A binder for this putative bacterial transcriptional regulator faces a chemically mixed site. Helices and strands present aromatic rings, proline and glycine alongside acidic and basic side chains. The problem is to cover the nonpolar parts while finding partners for the polar groups that lose their water.

The target sequence: MSKLKPTNPDFLNGVPELLVLQLLARTPMHGYELVRSIARATDTQLEFGEGCIYPILHRLEREGLLAGETVQAGKRTRIVYRVTAAGLQRLAQSTSAWEAVVASVNRVLQGGGDADTAMA

The starting design, a 72-residue helical minibinder: SIAIYDSANFYFMYTGEPTAESLAYAARFRRIMERDDNGEASDEEIYEELRALFDEMEEYQRRQEARRRAAQ

Predicted starting complex, target first:
Amino acid sequence: MSKLKPTNPDFLNGVPELLVLQLLARTPMHGYELVRSIARATDTQLEFGEGCIYPILHRLEREGLLAGETVQAGKRTRIVYRVTAAGLQRLAQSTSAWEAVVASVNRVLQGGGDADTAMA
Amino acid sequence: SIAIYDSANFYFMYTGEPTAESLAYAARFRRIMERDDNGEASDEEIYEELRALFDEMEEYQRRQEARRRAAQ
């Protein structure tokens, strides 16, 4: 018998990818460290589980936006992800799109959208 | 927090509704991650197993989407 926990709201569907690209652009890391880094960087306000993050890593790598690299960690090797040049371009595009969405929503929340200061 | 994670987040991200198949995918993912945590497989083995799992899940999601469209 299992219990299901709340999932992320639908309006956050693009947010995990944006955070993945941003954090890996700052610091290449293994997937489990990335999951922890997202929670830490957002002061635990956004927590995306391994089941959300690892599929994103897979997709971004398949698209050529991330590269997995072997790194020596003591006696073991680890696969560390880093952002490619194409990934940096995607990050810039995604950041701009996010900022436009935020600005648009804020205009409505502040009473914009039904007022027109350019009336003739 | 406005987001909570566990194996069910994985599930909701790809299927929308729990099914026997999607729960089996979540369990398989959990076992792979447990083996990784315990050092019971190389990173390359874990990487390949996750790739195969996610390829299968993406095919399952396409099949589920087609069923929803056919039911409209």
């Amino acid at each position: 018998m299992s219990k299901l926990k709340p999932t992320n709201p639908d309006f956050l569907n693009g947010v995990p990818e944006l955070l993945v690209l941003q954090l890996l652009a700052r610091t290449p890391m293994h997937g489990y460290e990335l999951v922890r880094s997202i929670a830490r960087a957002t002061d635990t306000q956004l927590e995306f589980g391994e089941g959300c993050i690892y599929p994103i890593l897979h997709r971004l790598e398949r698209e050529g936006l991330l590269a997995g690299e072997t790194v020596q960690a003591g006696k073991r090797t680890r696969i560390v992800y880093r952002v490619t040049a194409a990934g940096l371009q995607r990050l810039a595009q995604s950041t701009s799109a996010w900022e436009a969405v935020v600005a648009s929503v804020n205009r409505v929340l502040q009473g914009g959208g039904d007022a027109d200061t350019a009336m003739a | 927090s406005i987001a909570i994670y566990d194996s069910a987040n994985f599930y909701f991200m790809y299927t929308g509704e729990p099914t026997a198949e999607s729960l089996a995918y979540a369990a398989r993912f959990r076992r792979i991650m447990e083996r990784d945590d315990n050092g019971e497989a190389s990173d390359e083995e874990i990487y390949e197993e996750l790739r195969a799992l996610f390829d299968e899940m993406e095919e399952y999601q396409r099949r589920q989407e087609a069923r929803r469209r056919a039911a409209q």

Nothing here has been assayed: every structure and every effect on binding is a model's prediction. Each step changes the incumbent, the best design so far, and all changes are to the binder.

The predicted status of D6R is diminished affinity versus the starting design. Binder D6, in helix 1, lies against target K5, and with arginine there the model cannot place the binder reliably. The longer side chain may fit poorly, and it could also bring a positive charge near the lysine.

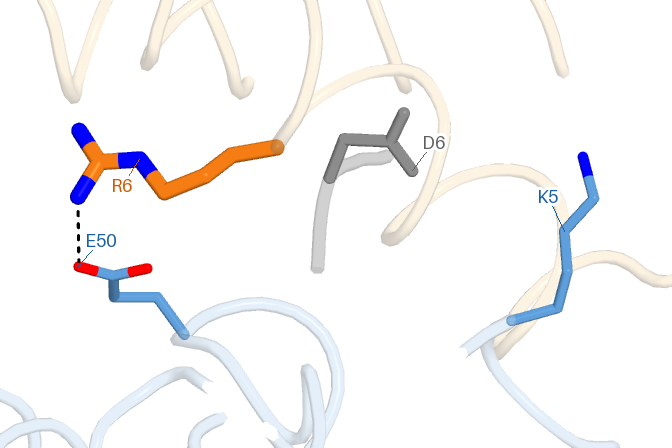
D6R near target K5 and E50, with the old side chain gray, the new one orange and target residues blue. Only one of the repeated predictions is pictured each time, with dashes for its possible hydrogen bonds; only those that persist from model to model count as bonds in the text.

Once N9Q+F54L+D55N is in the sequence, affinity is expected to be lower. Binder N9 only grazes target G49, but in helix 3, F54 covers target Y54, P55 and H58, while D55 hydrogen-bonds to that histidine. The variant has no dependable binding mode. Leucine may be a poor substitute for a broad ring, though the three changes cannot be separated here.

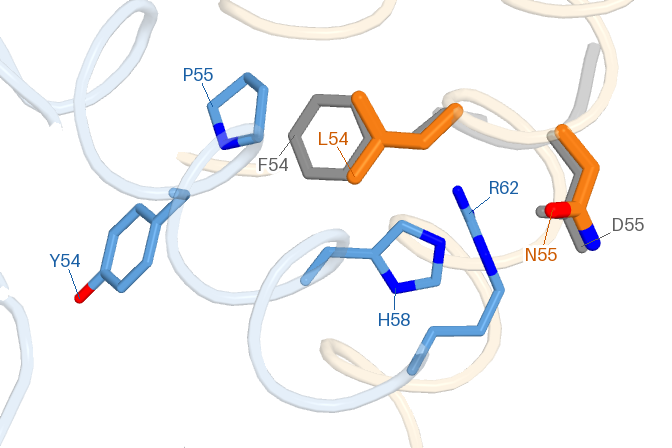
F54L and D55N beside target Y54, P55, H58 and R62.

The model's guess is that P18L+L50Y weakens binding. Binder P18 sits in a loop without lasting target contact, whereas L50, in helix 3, rests on target Y54. The placement becomes uncertain. Tyrosine could crowd the target's ring, or losing proline could loosen the loop.

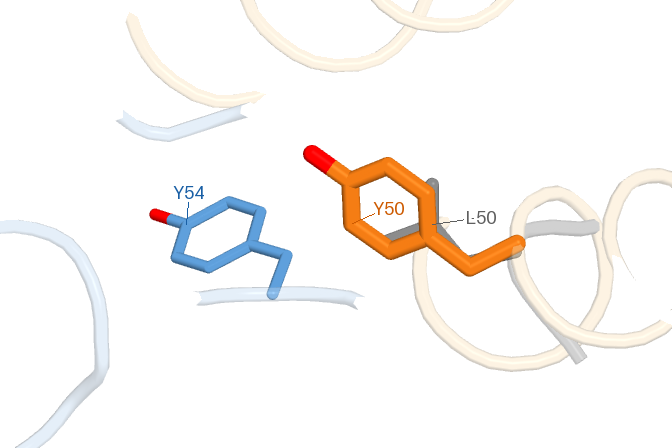
L50Y beside target Y54.

The model estimates that F29S diminishes binding. From helix 2, binder F29 lies across target E50, G51 and Y54, and the serine variant finds no convincing fit. Glycine leaves backbone exposed for a flat ring to cover, and a small polar side chain probably cannot replace that coverage.

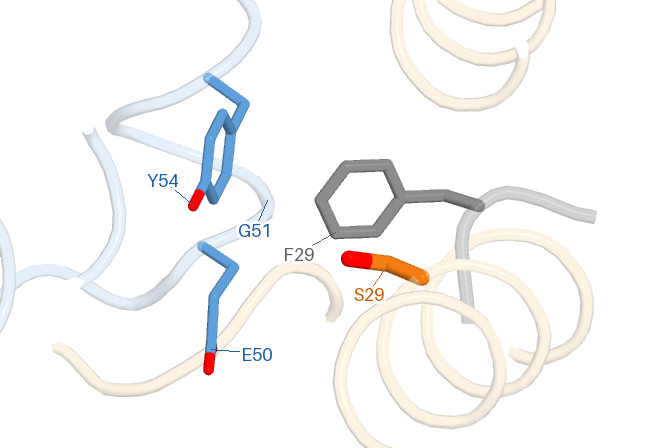
F29S facing target E50, G51 and Y54.

Taken as a pair, M13Q+R51K appears to favor binding in the prediction. Binder M13 has no regular partner, but Q13 reaches target P9, and K51 leans on target H58 as arginine did. The binder shifts, and its D43 trades a salt bridge with target R76 for a hydrogen bond to target H30. The gain may come from either change or from the resettling, and both changes enter the incumbent.

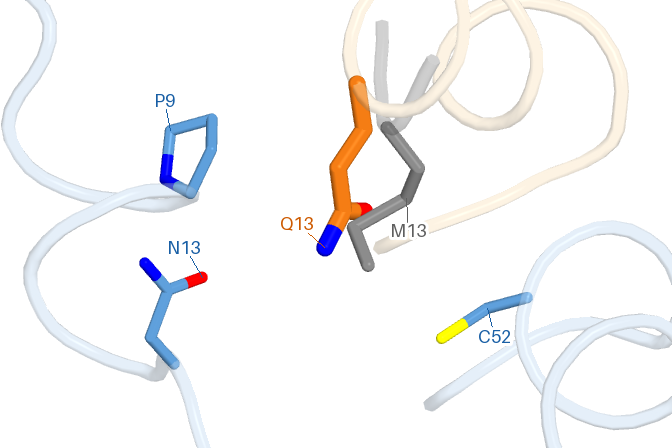
M13Q near target P9, N13 and C52.

Binding is next computed for E58L, and the result is a large loss relative to the incumbent. Binder E58, in helix 3, forms a salt bridge with target R62. Leucine offers the arginine neither charge nor a hydrogen-bond acceptor, and the model can no longer seat the binder with confidence. This isolated change suggests that the ion pair is an anchor.

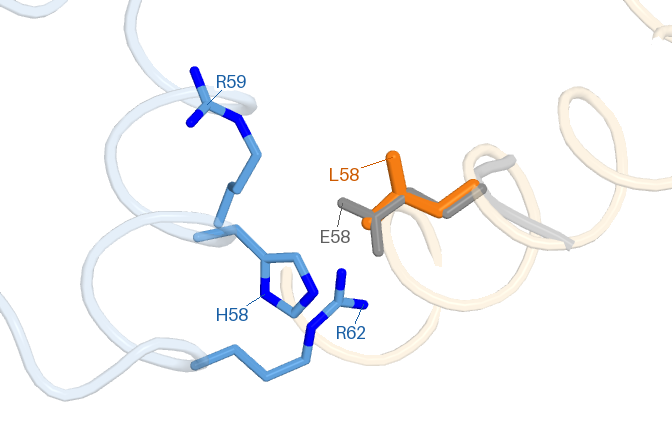
E58L laid onto the earlier design's pose, with target H58, R59 and R62.

The predicted status of Y5R+Y14H+L50A is sharply diminished affinity. Binder Y5 lies against target L12 and makes a backbone-to-backbone hydrogen bond with target G49, while binder Y14 has no steady partner. No reliable complex emerges. Arginine is a poor match for a leucine surface, and alanine at binder position 50 would cover less of target Y54, so lost nonpolar packing is a plausible cause.

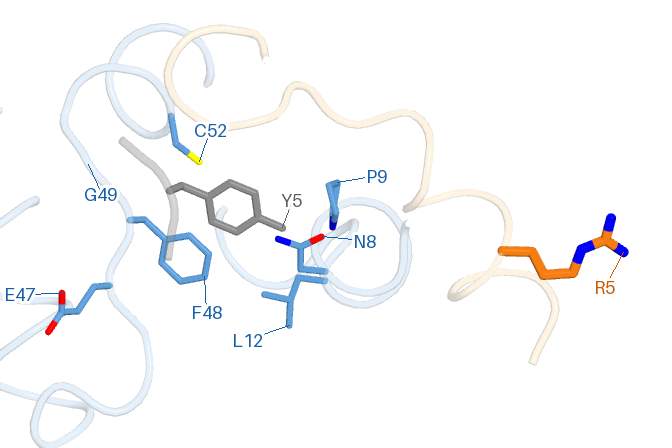
Y5R laid onto the earlier design's pose, with target N8, P9, L12, E47, F48, G49 and C52.

With D6E+L50F+D55Q in the sequence, affinity is expected to be much lower. In the incumbent, D6 brushes target G49, L50 meets target Y54, and D55 engages both H58 and R62 of the target. The variant's position is unresolved. Each replacement is longer or bulkier, so crowding is possible, but no one change can be blamed.

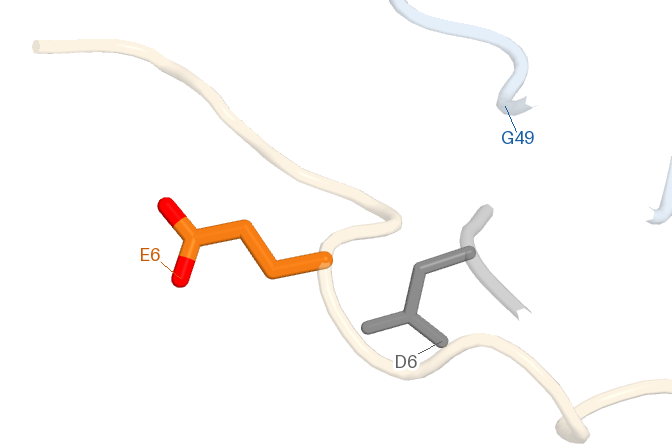
D6E laid onto the earlier design's pose, near target G49.

The model's guess is that D55N strengthens binding. Asparagine keeps the hydrogen bond to target H58, gives up the salt bridge to target R62, and accompanies a shift in the pose. With binder E58 already serving that arginine, a neutral amide may be cheaper to bury than a second acid. The change is kept. Its success alone casts suspicion on N9Q or F54L in the second step, although the background differed there.

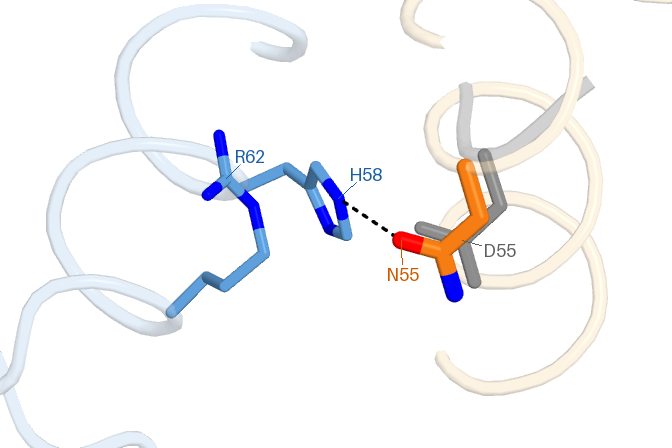
D55N beside target H58 and R62.

By the model's estimate, N9M+F12Y+A26Y boosts binding. Where binder N9 only skimmed target L4, methionine nestles against target L12 and C52, which suit a flexible nonpolar chain. Binder Y12 reaches target N8, P9 and L12, where phenylalanine had no lasting contact, and position 26 stays out of the interface. As the binder moves, its D6 settles on target G49 and hydrogen-bonds to the backbone of target E50 and G51. Better seating of helix 1 probably explains the gain, and all three changes carry forward.

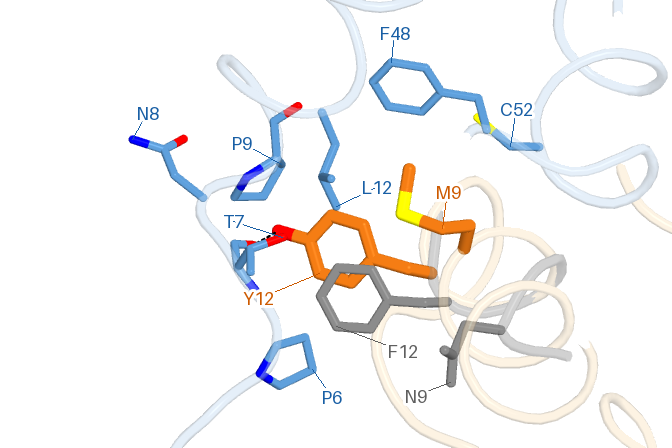
N9M and F12Y, with the old binder laid onto the new pose, near target P6, T7, N8, P9, L12, F48 and C52.

Taken together, S7M+A8I+Y11A appears about neutral for predicted binding. None of these helix 1 positions holds a contact with the target before or after. Binder D6 loses its hydrogen bond to the backbone of target E50, at little apparent cost. The incumbent stays.

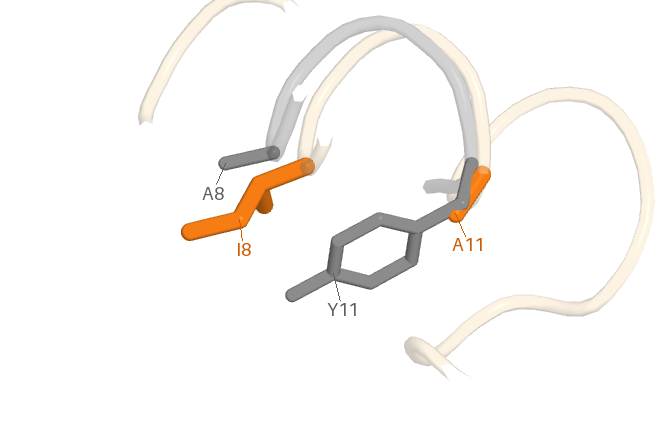
A8I and Y11A, with no target residue close enough to draw.

For F10I+Y14F+E58R, the computed result is a large loss of binding. Binder F10 covers target G51 and P55, and binder Y14 now also touches that proline. The variant cannot be placed with any certainty. E58R turns the partner of target R62 into a like charge, a likely liability given E58L, and the lost ring at binder position 10 may add to it.

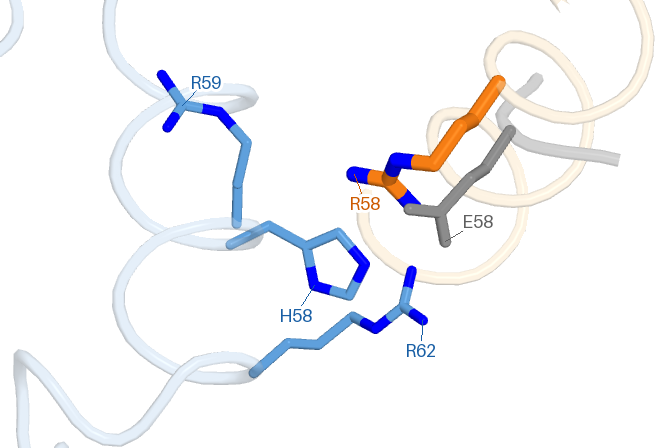
E58R facing target H58, R59 and R62.

The predicted status of Y12M+E44S+L50I is greatly diminished affinity. Here the complex remains interpretable. Binder M12 abandons the tyrosine's contacts with target N8, P9 and L12. In helix 3, S44 only grazes target T77 and I79, apparently too short to keep the glutamate's hydrogen bond to T77. Binder I50 still meets target Y54, and binder I2 picks up target E47, evidently too little to compensate.

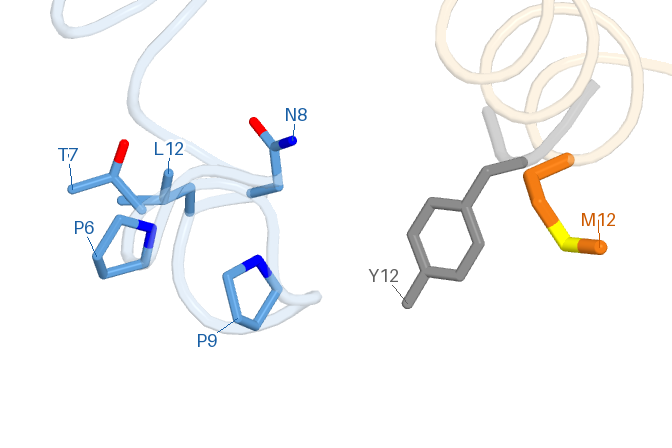
Y12M near target P6, T7, N8, P9 and L12.

Once A8I+Y11A+M57A is in the sequence, affinity is expected to be higher, and the variant becomes the incumbent. None of these positions touches the target steadily in either design, so contacts do not explain the gain. The first two changes also appeared in the neutral set with S7M, so adding M57A or keeping S7 may matter, perhaps through the binder's own packing.

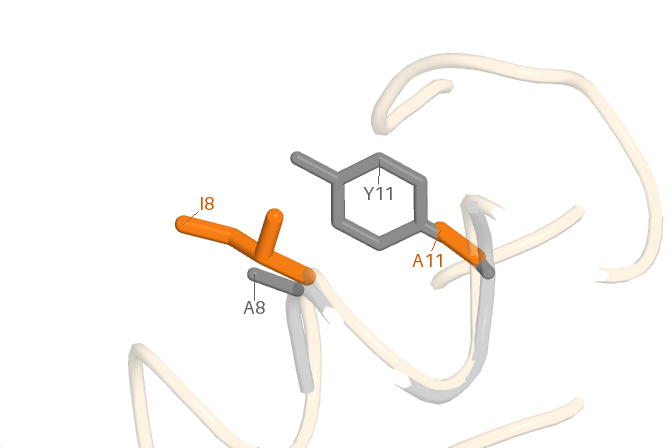
A8I and Y11A, again with no target residue within drawing range.

The model's guess is that F10S+Y12I+D43N weakens binding severely. Binder Y12 by now only skims target P9 and N13. Binder D43 does more, lying against target R78 and hydrogen-bonding to target H30 and the backbone of target I79. The variant has no trustworthy placement. Neutralizing that acid may weaken its network, while serine at binder position 10 would uncover target G51 and P55.

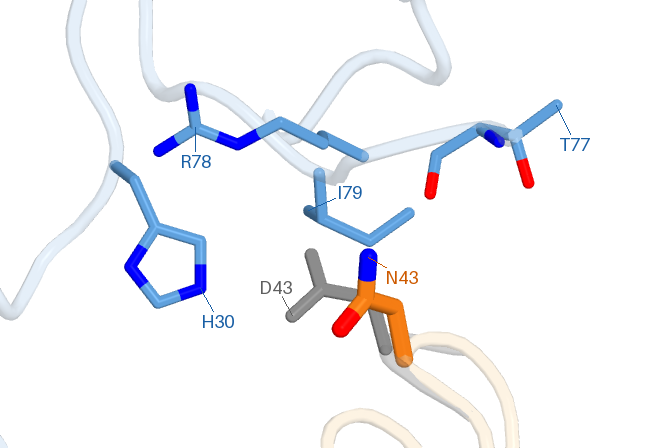
D43N laid onto the earlier design's pose, with target H30, T77, R78 and I79.

The model estimates that D6Q+F54Q+E58K greatly diminishes binding. All three positions are engaged in the incumbent: D6 with target G49 and the backbone of G51, F54 with target Y54, P55 and H58, and E58 with target R62. No clear complex is found. A longer backbone ligand, a lost ring and a reversed charge could each contribute.

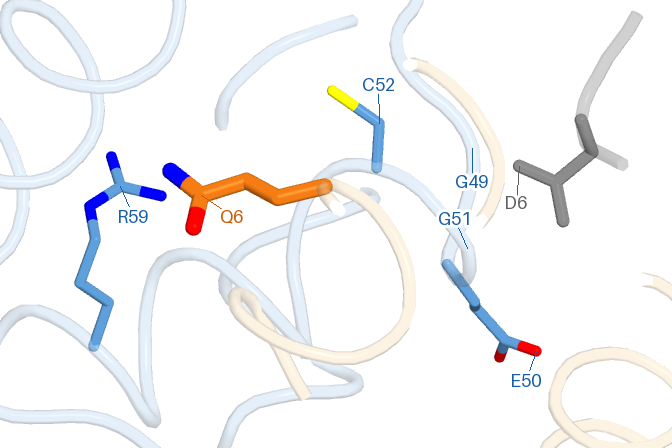
D6Q laid onto the earlier design's pose, with target G49, E50, G51, C52 and R59.

Taken as a pair, F10V+D43H appears strongly unfavorable to predicted binding, and the pose is again in doubt. Valine probably cannot span target G51 and P55 as phenylalanine does, and histidine lacks the carboxylate that suits target H30 and the I79 backbone. Neither binder position has been changed alone, so the blame remains shared.

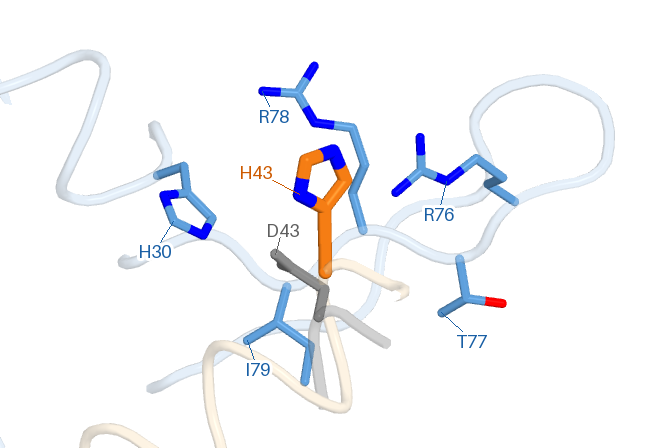
D43H among target H30, R76, T77, R78 and I79.

Binding is computed for Y12W+E44N+E58A, and the result falls far below the incumbent. Binder W12 finds target D10 in place of the tyrosine's light contacts. Binder N44 loses the hydrogen bond to target T77 and merely brushes target I79, while binder A58 scarcely reaches target R62. The new packing seems a poor exchange for those polar interactions.

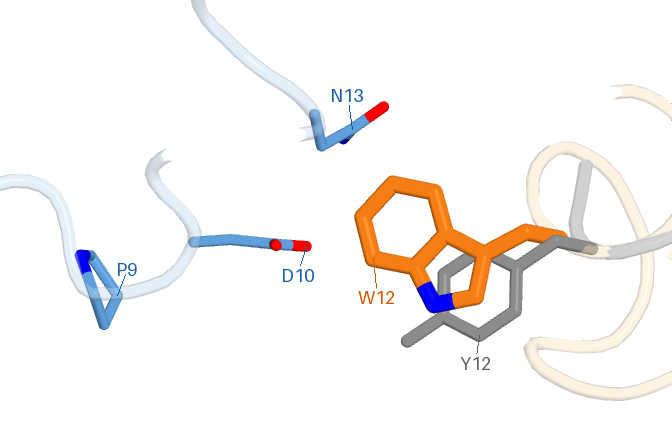
Y12W near target P9, D10 and N13.

The best design carries A8I+N9M+Y11A+F12Y+M13Q+A26Y+R51K+D55N+M57A. It is predicted to bind far better than the start, with a confidently modelled interface.

Its sequence: SIAIYDSIMFAYQYTGEPTAESLAYYARFRRIMERDDNGEASDEEIYEELKALFNEAEEYQRRQEARRRAAQ

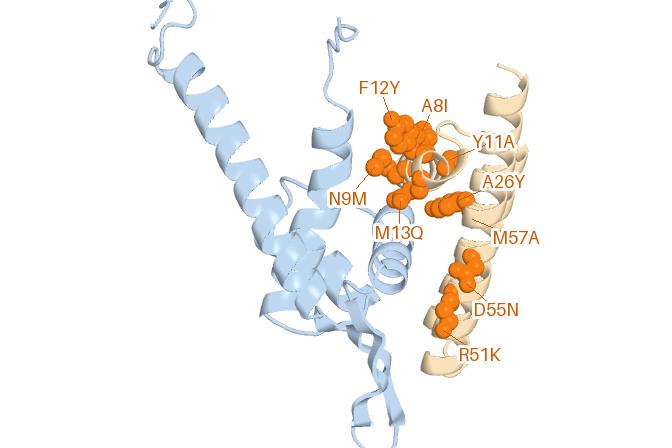
The whole final complex, with the target pale blue, the binder pale orange and side chains that differ from the start as orange spheres.

The predictions favor a nonpolar center over target G51, Y54 and P55, formed by binder rings F10, F29 and F54 with L50 and M33 alongside. Binder M9 extends it to target C52, and binder Y47 lies on target I79 and Y81 while hydrogen-bonding to target E61.

Around that center, they favor polar groups of the right reach and charge. The acid at binder position 58 pairs with target R62, and binder R30 with target E50. Short aspartates at binder positions 6 and 43 meet the target's backbone, and binder E44 reaches target T77. Neutral amides serve elsewhere: binder N55 at target H58, and binder Q13 at target R59 and the C52 backbone.

The best-supported things to avoid, each tested alone, are serine in place of binder F29, a nonpolar replacement for E58 and arginine at position 6. Replacing binder F10, D43, E44, L50 or F54 also always accompanies a predicted loss, but only in combination with other changes, so those preferences are less certain.